Side-chain swaps in an antibody Fv modelled against an AsnC-family regulator

The target was an AsnC-family transcriptional regulator from Tropicimonas, or possibly one domain of it: MSQCVFVQIRCAPGTTYEVADAIALREIHSELYSTSGEFDLMLKLYIPEGEDVGHFINENVASVENIQRTLTTMTFRAF

The starting binder was an antibody Fv, numbered sequentially along each of its chains, VH and VL: VH: EVQLQESGAELMKPGASVKISCKATGYTFTDYFMEWIKQRPGHSLEWIGEILPLTGFIYYNEKVKGKVTFTADASSNTAYMQLSSLTSEDSAVYYCARIDKDNVYWGQGTTLTVSS VL: DIELTQSPATLSVTPGDSVSLSCRASQSVRKFLHWYQQKSHESPRLLIKYANILDSGIPSRFSGSGSGTDFTLSINSVETEDFGVYFCQQDLGNQYTFGGGTKLDIK

Structure prediction before any mutation:
Amino acid sequence: MSQCVFVQIRCAPGTTYEVADAIALREIHSELYSTSGEFDLMLKLYIPEGEDVGHFINENVASVENIQRTLTTMTFRAF
Amino acid sequence: EVQLQESGAELMKPGASVKISCKATGYTFTDYFMEWIKQRPGHSLEWIGEILPLTGFIYYNEKVKGKVTFTADASSNTAYMQLSSLTSEDSAVYYCARIDKDNVYWGQGTTLTVSS
Amino acid sequence: DIELTQSPATLSVTPGDSVSLSCRASQSVRKFLHWYQQKSHESPRLLIKYANILDSGIPSRFSGSGSGTDFTLSINSVETEDFGVYFCQQDLGNQYTFGGGTKLDIK
Repeated sequence: MSQCVFVQIRCAPGTTYEVADAIALREIHSELYSTSGEFDLMLKLYIPEGEDVGHFINENVASVENIQRTLTTMTFRAF
Repeated sequence: EVQLQESGAELMKPGASVKISCKATGYTFTDYFMEWIKQRPGHSLEWIGEILPLTGFIYYNEKVKGKVTFTADASSNTAYMQLSSLTSEDSAVYYCARIDKDNVYWGQGTTLTVSS
Repeated sequence: DIELTQSPATLSVTPGDSVSLSCRASQSVRKFLHWYQQKSHESPRLLIKYANILDSGIPSRFSGSGSGTDFTLSINSVETEDFGVYFCQQDLGNQYTFGGGTKLDIK
């Protein structure tokens, strides 16, 4: 059973669409929304069971060129 | 207007603990990281870490792990940094700052002097 | 840790001169490099953000360039108010690193 996490993403100024396109090309099970505030994007990410969360995010998300930083929120239960 | 107001200068003895405060006005305190930065006389700036008051998320510079504790009080819009087991190496000016992609705001600095 | 190396350590100039200050990163910080000015007994002041974007209210004689590992702060026609220390700072990821500073002195 996959684990769900939320990843908030801060992009370089003016690059939010470029980052969103790059994430869409990753072919990972996810949903992506633009947001206001300190972060520009909210990524809902489904991580395969047994995967290292930090490693998965570093390889599939944080590697995108115009991502400045991320903040991951772990989840416990869906309602 | 955004303001970060730090507590006053501190003169401390080695081995003591001190708590420096940073009161934020002019913005929604809980929504932004508060950064803490150290500057020894004649030295560059050294990042200590950050707290996100909304969630209590904290990230410490590995070099200061075990020395420093961050807290935040949303009811008073105040962030705190506690330094423990003080030594002369802790004598510095300590800044709080809000740094985001659009804006940067610095506190006025708190001078800490640790002497026998 | 990403190290930032600034050079020269000190630069002595006459008002009216044009100068360039260097900042080198030990690994790529892409464009996430910023420049600050600090005068004696003052908090740092942001000058340039994201390598080449002038912060609001900063005089146009300041400019920044570079990306990756090599960055430059330029001051065209230095004024007496420009003397002080200049720091570069990177914030790629979740850690902040500052350079050692370049002191700009009057000759």

The site combined target strand residues R10, D40, Q68, R69 and L71 with loop residues including A12, P13, E38, F39, E65 and I67. At the start, VH lay against E38, F39 and L71 and formed salt bridges with D40 and R69. VL covered A12 and P13 and hydrogen-bonded along the stretch from E65 to R69. All structures and binding outcomes were computed, and none was tested experimentally.

Trial 1. With VH F57T, the binder was predicted to bind about as tightly as before. The phenyl ring of this CDR-H2 residue had rested on target L71, which the shorter threonine only grazed. That hydrophobic contact apparently contributed little, and the starting design remained the running best.

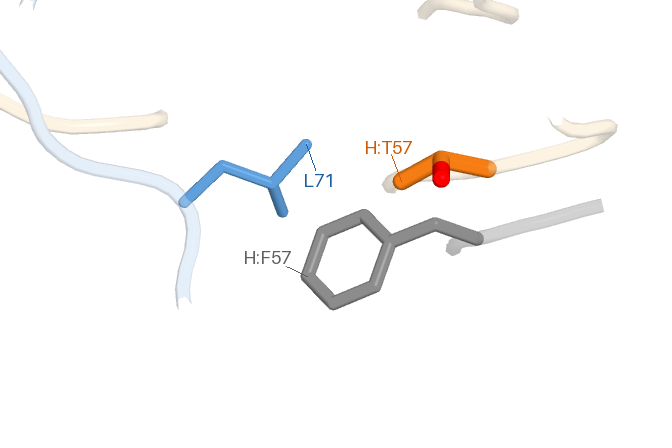
VH F57T beside target L71, with the old side chain in gray, the new one in orange and the target in blue. These views use one predicted model apiece and draw its polar contacts as dashes; only those that persist from model to model count as bonds in the text.

Trial 2. VH K101R likely left complex formation about unchanged. In CDR-H3, arginine preserved the lysine's salt bridge with target D40 and also lay against P13, while VL L92 settled onto target Q68. Either cation seemed adequate for the aspartate, and the added packing brought no evident benefit. The swap was not kept.

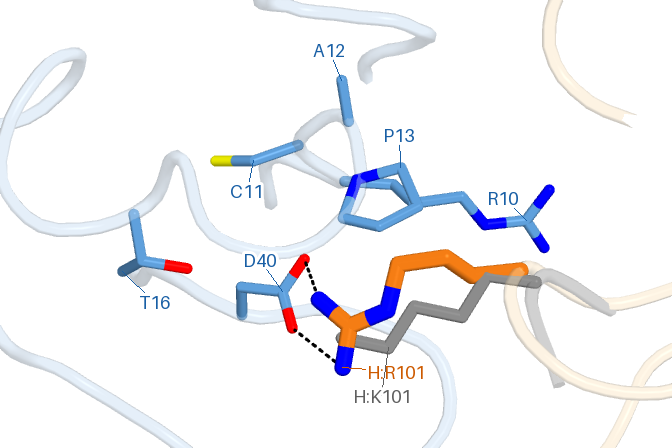
VH K101R among target R10, P13, D40 and their neighbours.

Trial 3. The computed binding verdict for VH F57M was steady. Methionine, flexible and nonpolar, took over the ring's contact with target L71, and VL R30 gained a hydrogen bond to the backbone of target A62. With phenylalanine, threonine and methionine performing alike, VH 57 appeared tolerant. The starting design was retained.

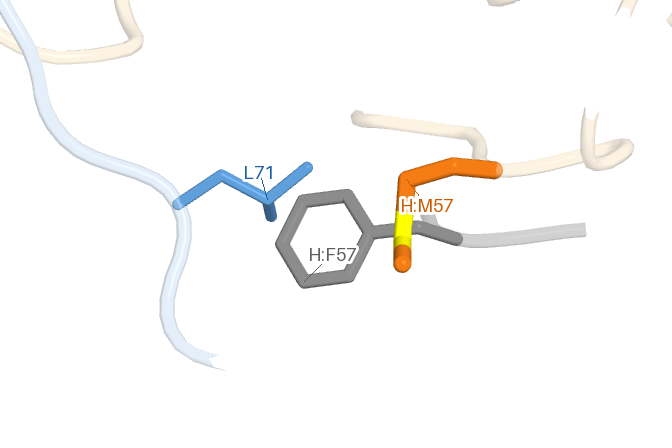
VH F57M next to target L71.

Trial 4. VH Y32G with VL L92Y presumably made the binder superior to the running best. In CDR-H1, glycine gave up most of the tyrosine's contact with target E38, and VH R98 formed a salt bridge with that glutamate, perhaps because removing the ring made room. In CDR-L3, the new tyrosine lay against target Q68, where leucine had only brushed I67 and Q68. VL R30 added hydrogen bonds to the backbone of target A62 and S63, whereas VL Y50 lost its bond to Q68. Neither swap was tested alone, so the credit could not be divided. This variant became the running best.

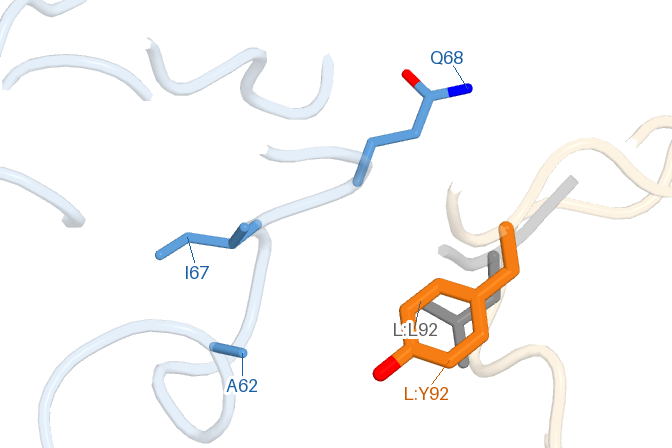
VL L92Y with target A62, I67 and Q68.

Trial 5. VL Y50D was a large predicted loss for binding. The CDR-L2 tyrosine had lain against target P13, which aspartate scarcely reached. Aromatic rings stack well on proline, and a short, charged side chain probably could not replace that nonpolar surface. Y50 was kept.

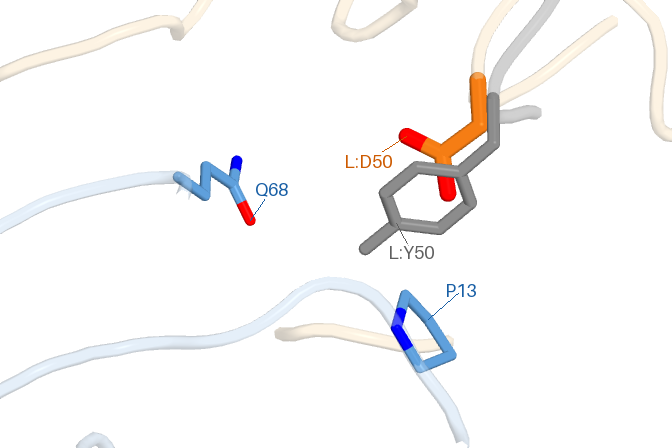
VL Y50D near target P13 and Q68.

Trial 6. With VH D31R and VL Y50N, the binder was expected to hold the target much more loosely. VH 31, in CDR-H1, stayed at the fringe of target E38, and reversing its charge produced no salt bridge. Asparagine at VL 50 lost most of the contact with P13, as aspartate had. Although the swaps were not separated, the parallel suggested that the missing ring mattered more than aspartate's charge. Both were discarded.

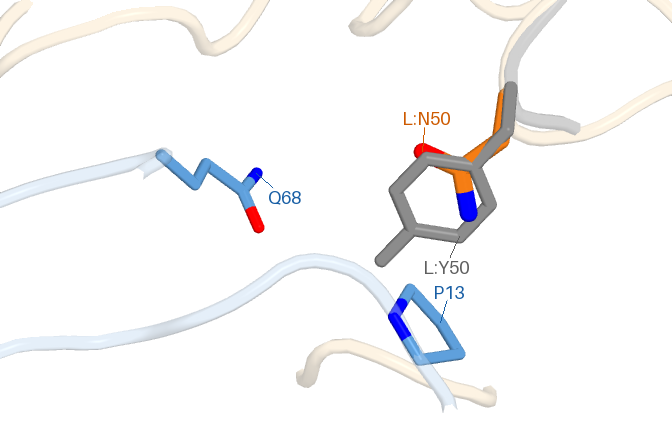
VL Y50N near target P13 and Q68.

Trial 7. VH F33L/L52I with VL Y50M likely disfavored complex formation strongly. The variant could not be placed reliably on the target, so its contacts were unknown. Previously, F33 in CDR-H1 had nestled against target E38, F39 and R69, L52 in CDR-H2 had made no consistent contact, and Y50 had covered P13. Aliphatic side chains may have fitted poorly where flat rings had been, but no single swap could be blamed. The running best stood.

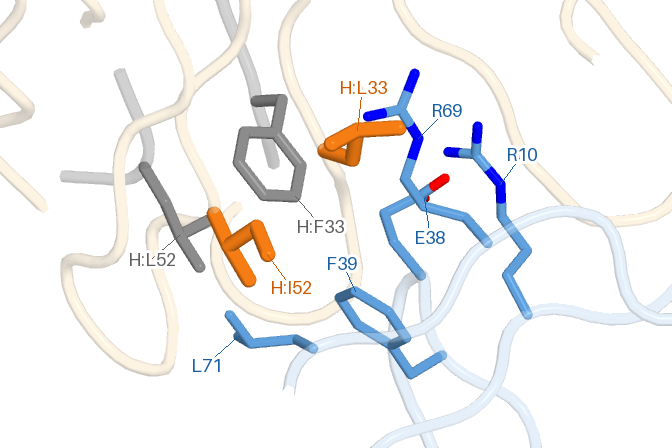
VH F33L/L52I with target R10, E38, F39, R69 and L71.

Trial 8. The modelled binding verdict for VL D91T was an improvement. Like the aspartate, threonine at this CDR-L3 position hydrogen-bonded to target Q68 through both backbone and side chain, so its own contacts did not explain the gain. Nearby, VL Y96 acquired a hydrogen bond to target R69. A neutral, branched residue may have been cheaper to bury than a carboxylate, or may have positioned the loop better. T91 was carried forward.

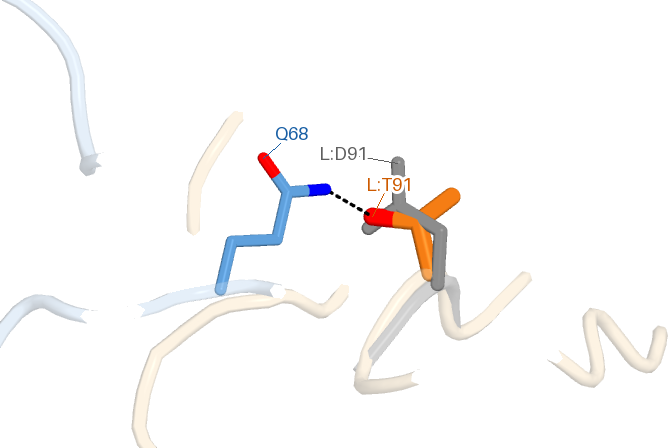
VL D91T beside target Q68.

Trial 9. VL Y96R presumably made the binder inferior to the running best. The CDR-L3 tyrosine's hydrogen bond to target R69 gave way to a close approach between positive charges, which was probably repulsive. VL R30 gained packing and a backbone hydrogen bond at target E65, evidently without compensating. The swap was dropped.

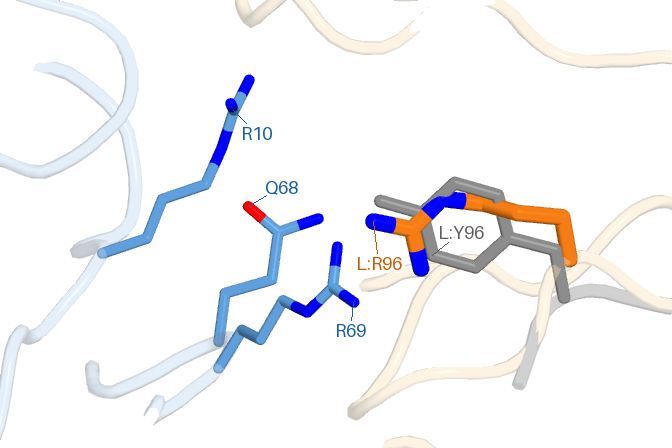
VL Y96R with target R10, Q68 and R69.

Trial 10. VH F33Y with VL Y50N/Y96E was a large computed loss for binding, and no dependable model of the complex emerged. The swaps added a hydroxyl to the ring lying against target E38, F39 and R69, removed the ring over P13, and replaced a hydrogen-bond partner of R69 with an acid. Glutamate might in principle pair with R69, but this could not be assessed. Because every earlier variant lacking Y50 had also fared much worse, the result said little about F33Y or Y96E individually. None was retained.

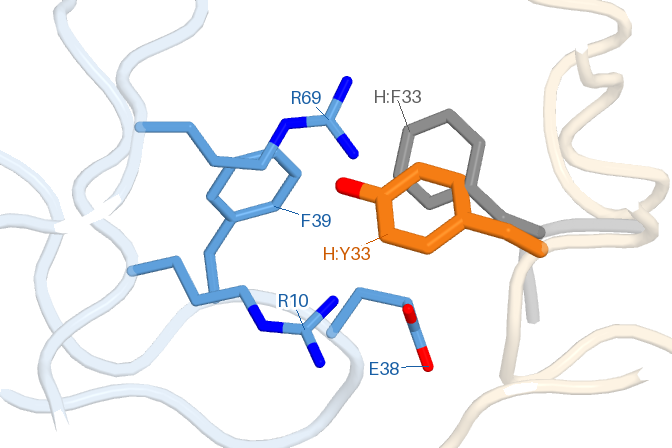
VH F33Y, with the variant laid onto the earlier design's pose, near target R10, E38, F39 and R69.

Trial 11. With VH F33K and VL Y50S, the binder was predicted to bind far more weakly, and its placement was again uncertain. Lysine offered a possible partner for target E38, but it also put positive charge where the ring had met F39 and R69. Serine was probably too small to cover P13. As VH F33 had changed only together with VL Y50, its own importance remained unresolved. The running best was unchanged.

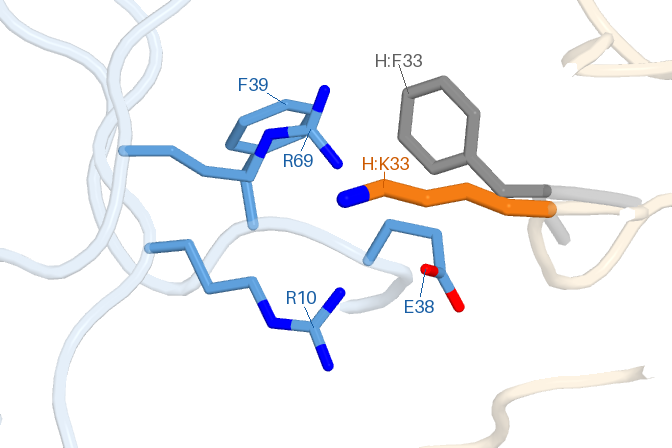
VH F33K, overlaid on the earlier design's pose, near target R10, E38, F39 and R69.

Trial 12. VL R30N likely disfavored complex formation. The CDR-L1 arginine had hydrogen-bonded to the backbone of target A62, S63, V64 and I67, where a helix runs into a loop. Asparagine made only glancing contact with E65, presumably lacking the reach and the multiple donors that suit arginine to exposed carbonyls. VH K101 also lost a bond to the backbone of target C11, and VL Y92 no longer rested on Q68. R30 was kept.

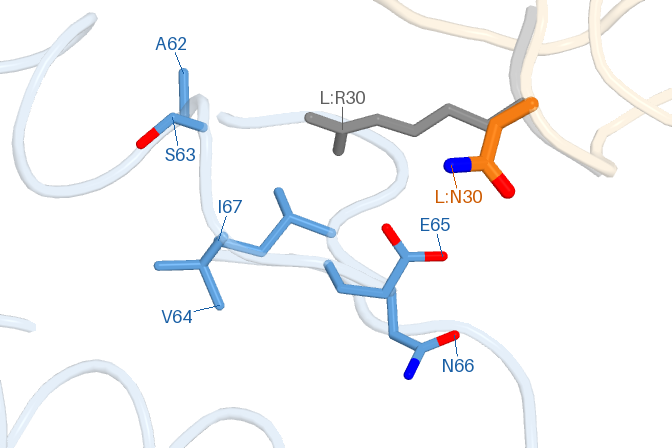
VL R30N along the target segment from A62 to I67.

Trial 13. For VH F57T/Y59F/K101R, the predicted binding verdict was an improvement. In CDR-H2, T57 largely withdrew from target L71, and F59 packed against that leucine, which Y59 had not consistently touched. K101 had by then been contacting target R10, the C11 backbone and D40. R101 kept the D40 salt bridge and bonded instead to the backbone of G37 and E38, despite lying near the positive R10. VL R30 gained packing on E65, and VL Y96 on R69, which VH F33 ceased to pack against. F57T and K101R had each been neutral in the starting design, which hinted at Y59F or a joint effect, but neither explanation was isolated. All three swaps entered the running best.

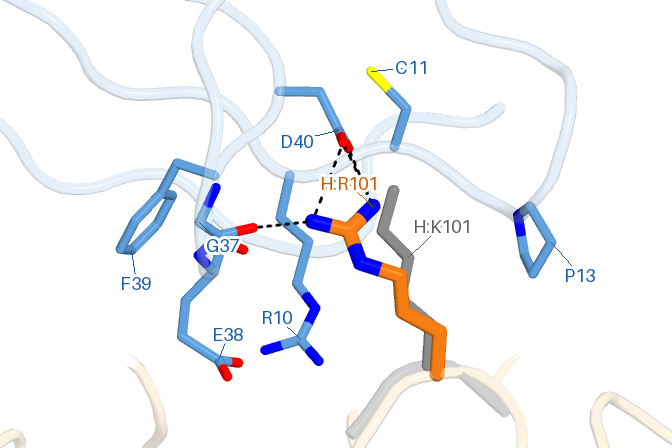
VH K101R with target R10, G37, E38, D40 and adjacent residues.

Trial 14. VH F59Y with VL T91S presumably left the binder inferior to the running best. The restored tyrosine only skimmed target R69 and L71, perhaps because its hydroxyl suited the leucine's surroundings poorly. Serine preserved the hydrogen bonding to Q68, yet VL Y96 lost its bond to R69 and its packing there, while VH F33 regained contact. Threonine's methyl group may have helped to position Y96, but either swap could have caused the decline. Neither was adopted.

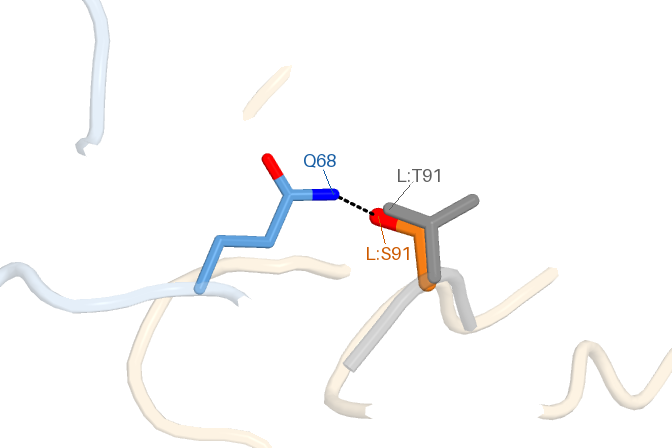
VL T91S beside target Q68.

Trial 15. VH D31N/R101S with VL Y96L was expected to be a large loss for binding. N31 remained marginal to target E38. S101 merely brushed R10 and P13, forfeiting the D40 salt bridge and the bonds to the G37 and E38 backbone, and L96 made no stable contact with the target. VH F33 and VL N94 gained packing on R69. The lost polar interactions at VH 101 and VL 96 plausibly drove the decline, in unknown proportions, and the variant was set aside.

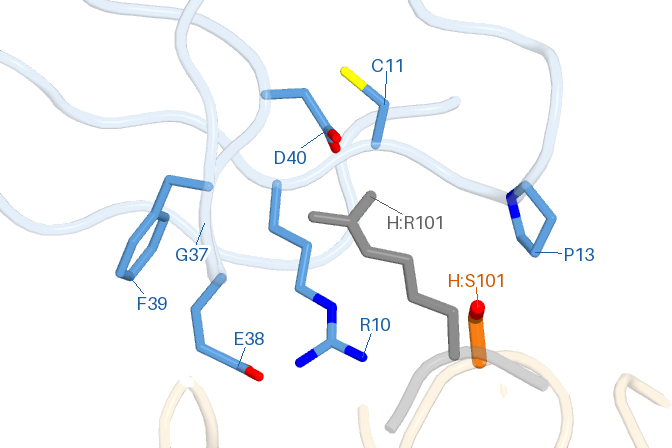
VH R101S with target R10, G37, E38, D40 and adjacent residues.

The best design overall came from trial 13 and carried VH Y32G/F57T/Y59F/K101R and VL D91T/L92Y. Its interface was modelled with confidence, and its predicted binding was far better than that of the starting design: VH: EVQLQESGAELMKPGASVKISCKATGYTFTDGFMEWIKQRPGHSLEWIGEILPLTGTIFYNEKVKGKVTFTADASSNTAYMQLSSLTSEDSAVYYCARIDRDNVYWGQGTTLTVSS VL: DIELTQSPATLSVTPGDSVSLSCRASQSVRKFLHWYQQKSHESPRLLIKYANILDSGIPSRFSGSGSGTDFTLSINSVETEDFGVYFCQQTYGNQYTFGGGTKLDIK

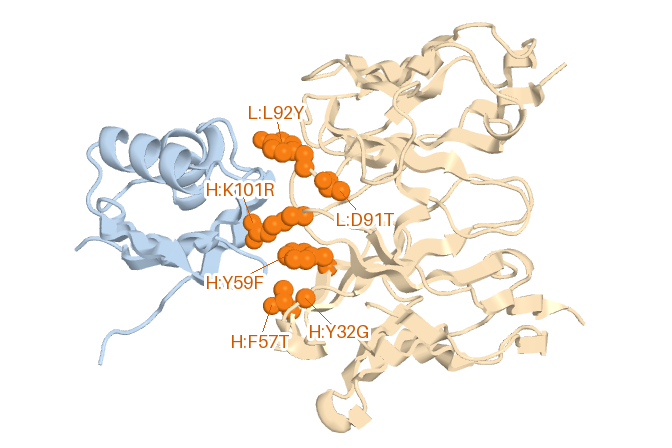
The whole final complex, with the target in pale blue, the binder in pale orange and side chains that differ from the start as orange spheres.

On the VL side, the predictions favored tyrosine at 50 over target P13 and a long hydrogen-bond donor, arginine, at 30 against the backbone from A62 to I67. They preferred threonine to aspartate at 91 beside Q68, and tyrosine to arginine at 96 beside R69. Single swaps supported each of these preferences. VL F32, G93 and N94, like the VH E50 salt bridge with R69, contributed contacts but were never varied.

On the VH side, the favored design met target D40 with a long cation at 101, E38 with R98 and the F33 ring, and L71 with phenylalanine at 59, while 57 was tolerant. VH G32, VH F59 and VL Y92 were supported only in combination with other swaps. The models argued against removing the ring over P13, shortening VL R30 or placing positive charge at VL 96, and less directly against a small neutral residue at VH 101.